Mutating a nanobody against archaeal elongation factor 1-beta

The target is archaeal elongation factor 1-beta, a nucleotide exchange factor in protein synthesis. The site lies mostly on its beta strands and runs out to its C-terminus, mixing hydrophobic and charged side chains. All structures and outcomes here came from structure prediction rather than measurement, so real binding may differ.

Target sequence: MGDVIVLIRVMPEDVGTDIEAIREEVKKRIPEGVRLRGLETKDIAFGLKAINVVVQMKDGAGGPDAVQQSFEKIPHVQSAEIMDMGLL

Starting nanobody sequence: QVQLVESGGGLVQAGGSLRLSCAASGRDTDDLVFGWFRQAPGKEREIVGAILPDVSYAYYADSVRGRVTISRDYAQNTVYLQMNSLKPEDTAVYYCAARKLRREHYNFTEEDFDYWGQGTQVTVSS

Residues are numbered sequentially along each chain, not by an antibody scheme. Every mutation was in the nanobody, and each mutant was made from and compared with the current lead, initially the starting design.

The first mutant was Y57M/R103V. In CDR2, Y57 lay against target I5, R37 and V54, while R103 in CDR3 only grazed target I82, M83 and M85. It ranked far worse, with no reliable placement on the target. Methionine is hydrophobic but lacks tyrosine's flat ring, which may have mattered, though R103V could also have been responsible.

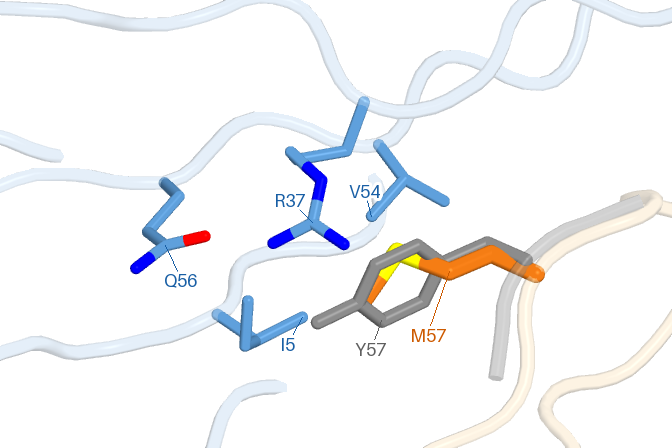
Y57M beside target I5, R37, V54 and Q56, with the old side chain gray, the new one orange and target residues blue. Here and below, any dashes link polar atoms that lie close in one sampled model; some don't hold up in repeat predictions, and the text doesn't count them.

Y57S/E104T put a small polar residue in place of the same ring and changed CDR3's E104, which brushed target M85. This also ranked far worse, and the model could not settle on a complex. Serine is probably too short to cover the patch around target I5 and V54.

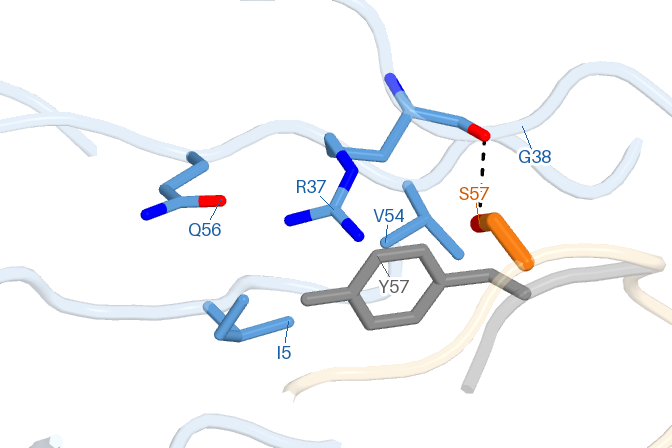
Y57S with target I5, R37, G38 and V54.

Y57R/R99T paired another replacement of that tyrosine with one at R99, a CDR3 residue salt-bridged to target D84. The ranking was again far worse and the pose uncertain. Either a positive charge near target R37 or removal of the salt bridge could explain it.

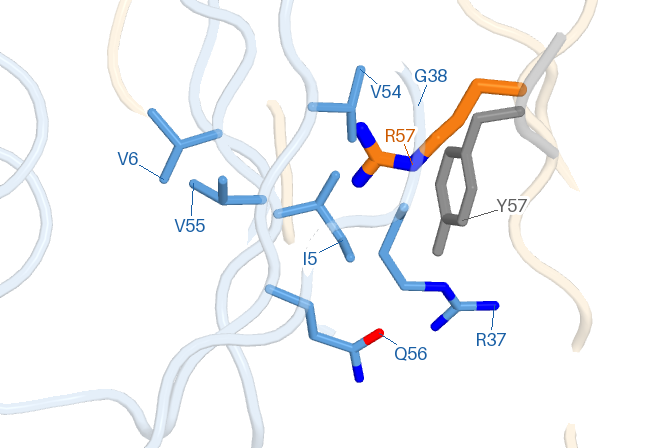
Y57R laid onto the earlier design's pose, with target I5, R37 and V54.

In D30T/Y59R, CDR1's D30 had no lasting contact to give up, whereas CDR2's Y59 rested on target L88. The mutant ranked far worse and gave no dependable pose. Trading a ring for a charge beside a leucine is a plausible cause, but it was not tested alone.

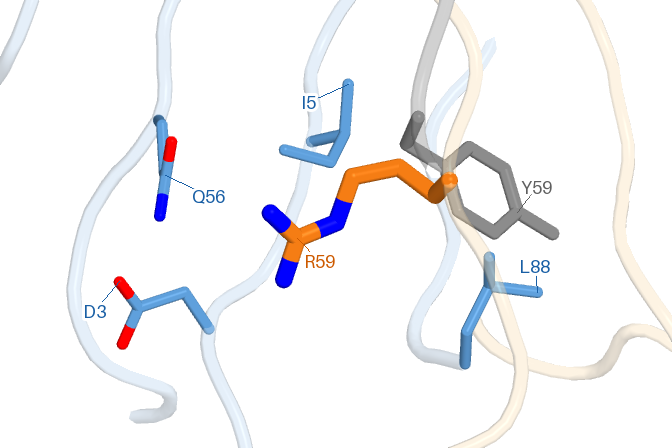
Y59R with target D3, I5, Q56 and L88.

Y57N/F108Y replaced the ring over target I5, R37 and V54 with an amide and added a hydroxyl to CDR3's F108, which sat against target G86 and L88. It ranked worse, without a trustworthy placement. Every replacement of Y57 had now fared poorly, suggesting that the ring mattered, although each had come with a second mutation.

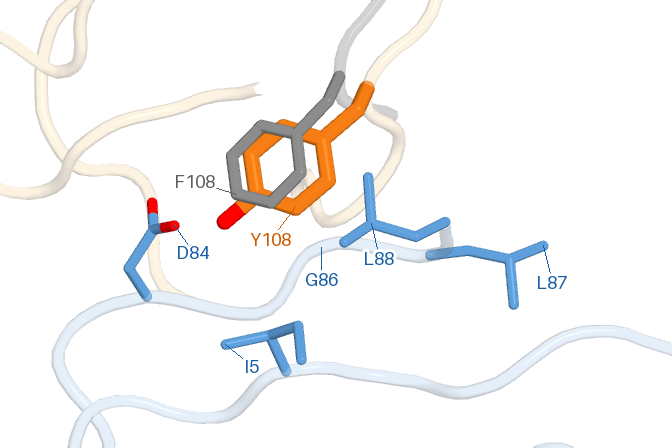
F108Y with target I5, G86, L87 and L88.

D30P/R99M revisited the noncontacting D30 and the arginine paired with target D84. The result ranked far worse, with its binding mode unresolved. Methionine keeps much of arginine's length but cannot form the salt bridge, and proline may also have distorted CDR1. The starting design remained the current lead.

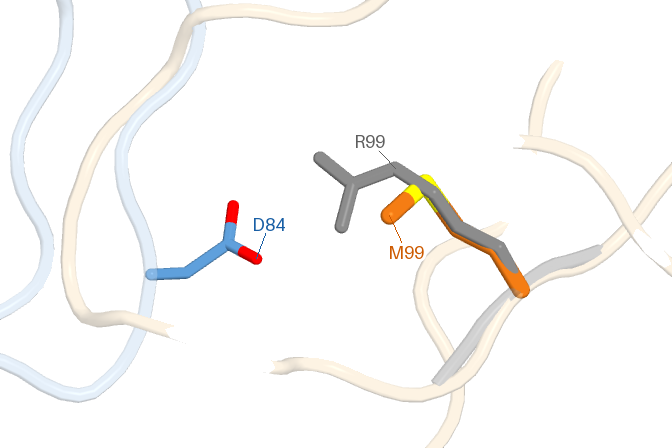
R99M laid onto the earlier design's pose, with target D84.

D54Q/D112E changed CDR2's D54, which lay against target K42 and formed a salt bridge with it, and CDR3's D112, which had no stable contact. It ranked far better and became the current lead. Q54 still leaned on target K42 and added a backbone hydrogen bond with target N52, while E112 stayed out of contact. Elsewhere, R103 gained a salt bridge to target D65, S56 gained a backbone hydrogen bond with target E40, V55 shifted from target N52 toward G38, and F108 left target G86. The interface seems to have resettled, though this pair alone could not show which mutation was responsible.

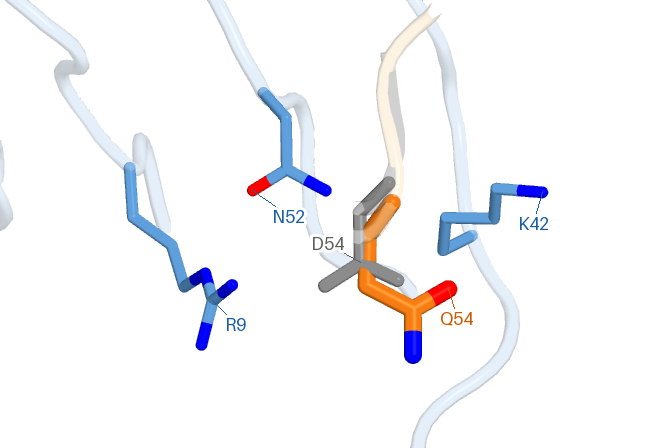
D54Q with target R9, K42 and N52.

D31T/L52R altered CDR1's D31, salt-bridged to target R9 in the current lead, and CDR2's L52, which contacted target V54. It ranked far worse. R52 reached target I5 and L7 and paired with target D84, but T31 held no contact, and R102 lost its backbone hydrogen bond with target M83. H105 and V55 lost packing too. The new salt bridge apparently could not repay these losses.

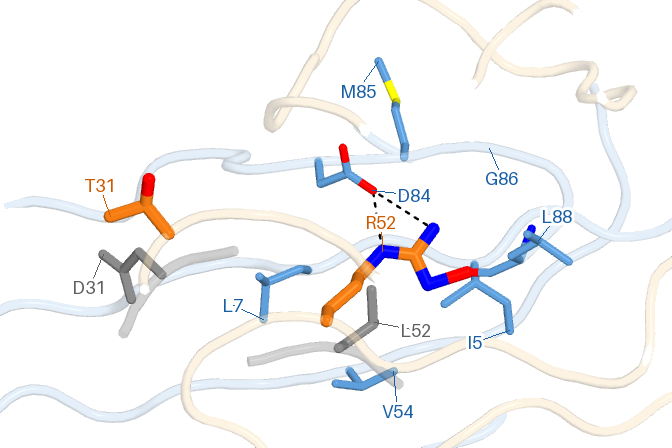
L52R and D31T with target I5, L7, V54 and D84.

V55Y enlarged a CDR2 valine nestled against target G38 and V54. On its own it made the design rank far worse, leaving no convincing pose. There was probably too little room for a ring so close to the target's strands.

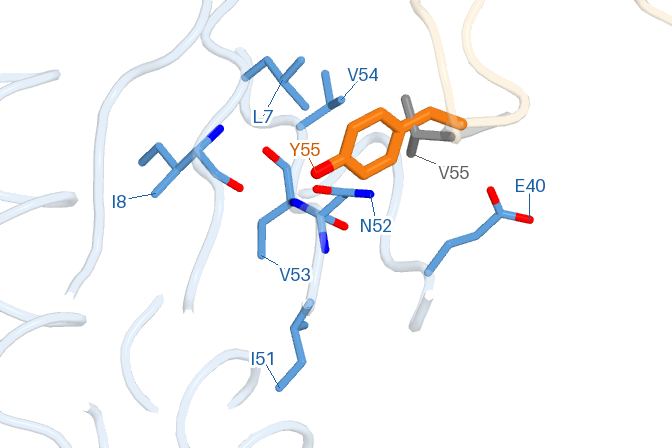
V55Y laid onto the earlier design's pose, with target L7, E40, N52 and V54.

N107D put a negative charge on a CDR3 residue that touched target L87 and shared a backbone hydrogen bond with it. Despite the similar shape, it ranked far worse. D107 scarcely reached that leucine, perhaps because a carboxylate is unwelcome beside a hydrophobic side chain and near the target's C-terminal carboxylate.

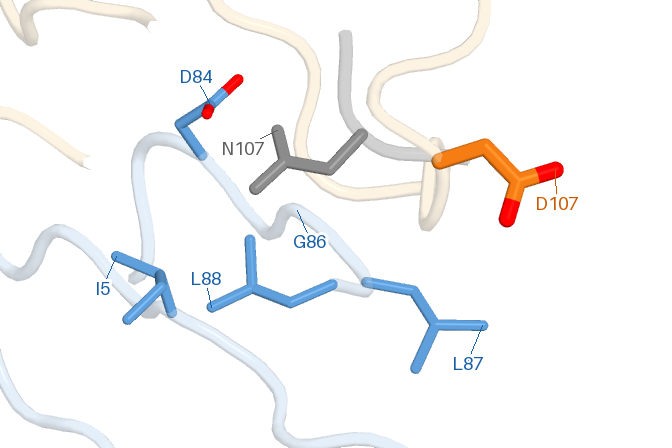
N107D with target D84, G86, L87 and L88.

H105P replaced a CDR3 histidine that lay on target D84 and M85 and hydrogen-bonded to the latter's backbone. This mutant ranked better and took over as the current lead. P105 fitted against target M85 and L87, and neighboring Y106 gained packing and a hydrogen bond with target D84, although S56 and R102 gave up backbone hydrogen bonds with target E40 and D84, respectively. Proline may have steadied the loop while offering a nonpolar surface.

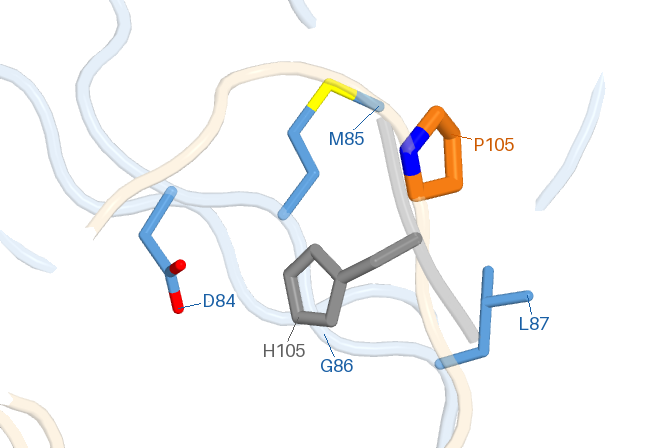
H105P with target D84, M85, G86 and L87.

Q54D restored the original aspartate where glutamine touched target K42 and made a backbone hydrogen bond with target N52. The reversion ranked worse. D54 formed salt bridges with target R9 and K42 but lost the hydrogen bond. This isolated a benefit of glutamine and showed that more charge pairs need not mean stronger predicted binding.

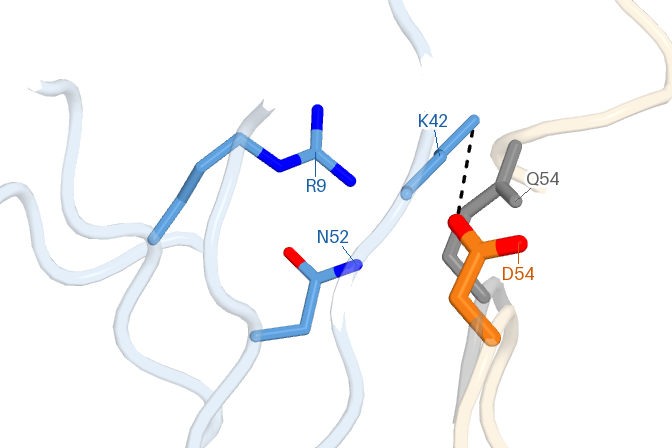
Q54D with target R9, K42 and N52.

V33K/N107I changed two residues then at the edge of contact: CDR1's V33 near target D84, and N107 near target L87. It ranked far worse. Yet K33 formed a salt bridge with target D84 and I107 settled against target L87, so the contacts did not explain the result.

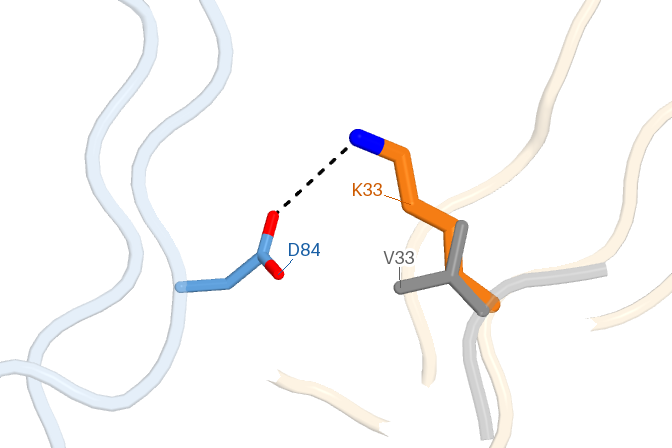
V33K with target D84.

L101Y/Y106R targeted the heart of CDR3. L101 contacted target L7, M83 and D84. Y106 covered target D84, M85 and G86, hydrogen-bonded to the aspartate, and paired its backbone with target M85 and L87. The mutant ranked far worse. Y101 no longer reached target L7, R106 kept only the backbone pairing, and D31 lost its salt bridge to target R9. Poorer side-chain fit at either position could account for this.

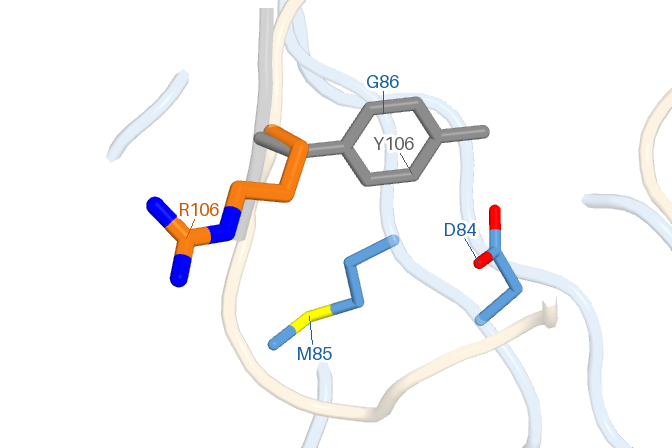
Y106R with target D84, M85 and G86.

N107R/F108Y lengthened the asparagine that skimmed target L87 and added a hydroxyl to the ring lying on target G86, L87 and L88. It ranked better, becoming the current lead. R107 lay along target L87 and hydrogen-bonded to the backbone of target L88, while Y108 kept target G86 and L88. Arginine's long stem and polar tip seem suited to this chain end, but neither mutation was isolated. F108Y had earlier ranked worse alongside Y57N, a reminder that one mutation can mask another.

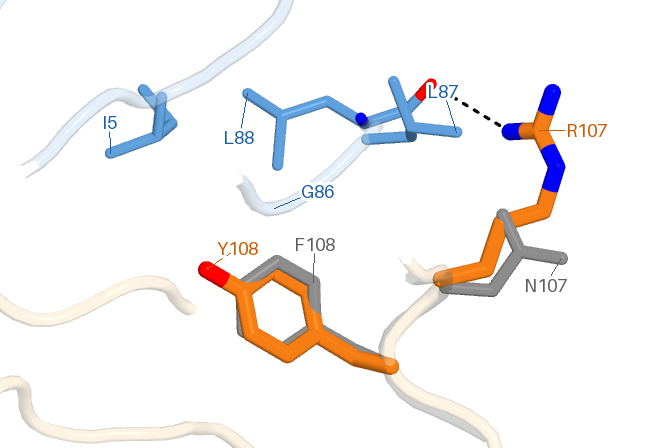
N107R and F108Y with target I5, G86, L87 and L88.

R107Y exchanged that arginine, with its contacts to target L87 and L88, for a ring. It ranked about the same, and the current lead was kept. Y107 still lay against target L87 but lacked the hydrogen bond, and L101 drifted from target L7. Neither the positive charge nor that hydrogen bond appeared essential.

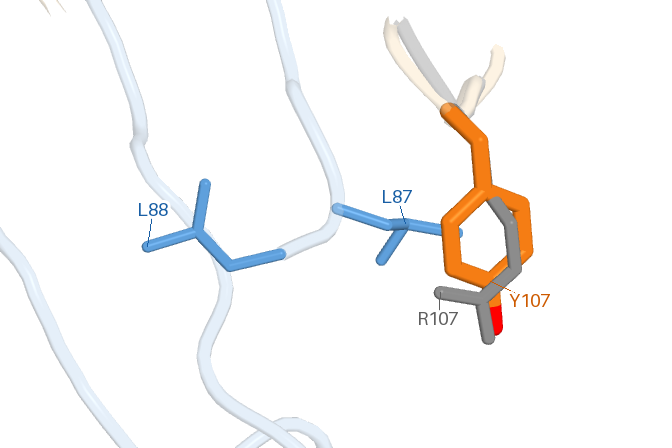
R107Y with target L87 and L88.

L52W/P105I enlarged the leucine on target V54 and replaced the proline on target M85 and L87. It ranked far worse, with no well-defined complex. Tryptophan may have crowded the interface, or the loop may have missed proline's constraint.

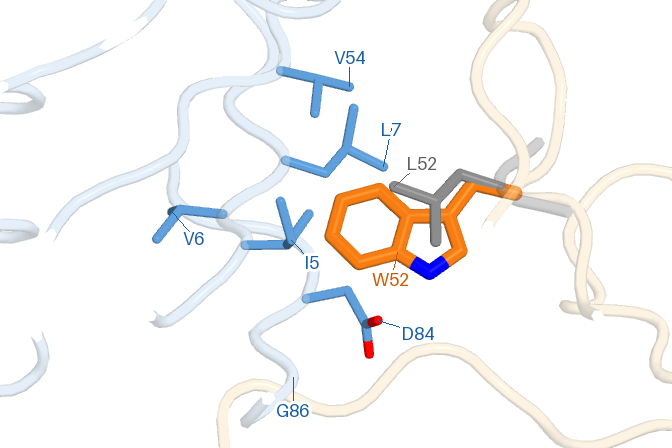
L52W with target I5, L7, V54 and D84.

The best design overall carried D54Q/H105P/N107R/F108Y/D112E. It ranked far better than the start, and its interface was predicted with confidence.

Final nanobody sequence: QVQLVESGGGLVQAGGSLRLSCAASGRDTDDLVFGWFRQAPGKEREIVGAILPQVSYAYYADSVRGRVTISRDYAQNTVYLQMNSLKPEDTAVYYCAARKLRREPYRYTEEEFDYWGQGTQVTVSS

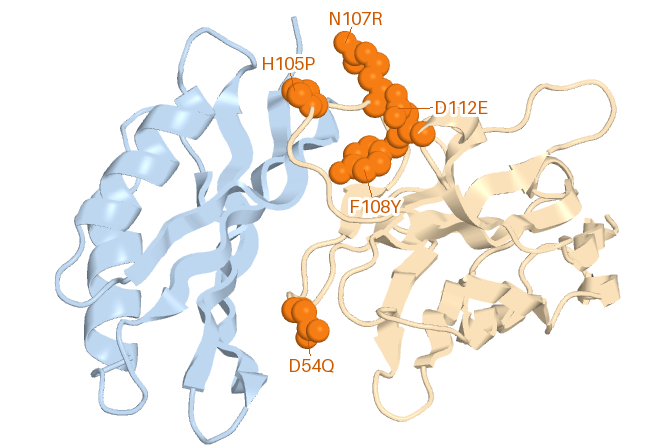
The final complex, with the target pale blue, the nanobody pale orange and side chains that differ from the start as orange spheres.

Against this target, the predictions favor a CDR3 whose backbone pairs with the C-terminal stretch at target M83, M85 and L87. Along it, they favor leucine at nanobody position 101, proline at 105, tyrosine at 106, arginine or tyrosine at 107, and an aromatic ring at 108. In CDR2 they favor modest hydrophobic side chains at 52 and 55 against target V54, neutral glutamine at 54 beside target K42, and tyrosines at 57 and 59 over target I5 and L88. The best model also kept salt bridges from nanobody D31, R99 and R103 to target R9, D84 and D65, respectively.

The predictions most clearly disfavor a bulky ring at nanobody position 55 and aspartate at 54 or 107. On the weaker evidence of paired mutations, they also argue against replacing nanobody Y57 or R99, enlarging L52, or crowding further positive charges around target D84.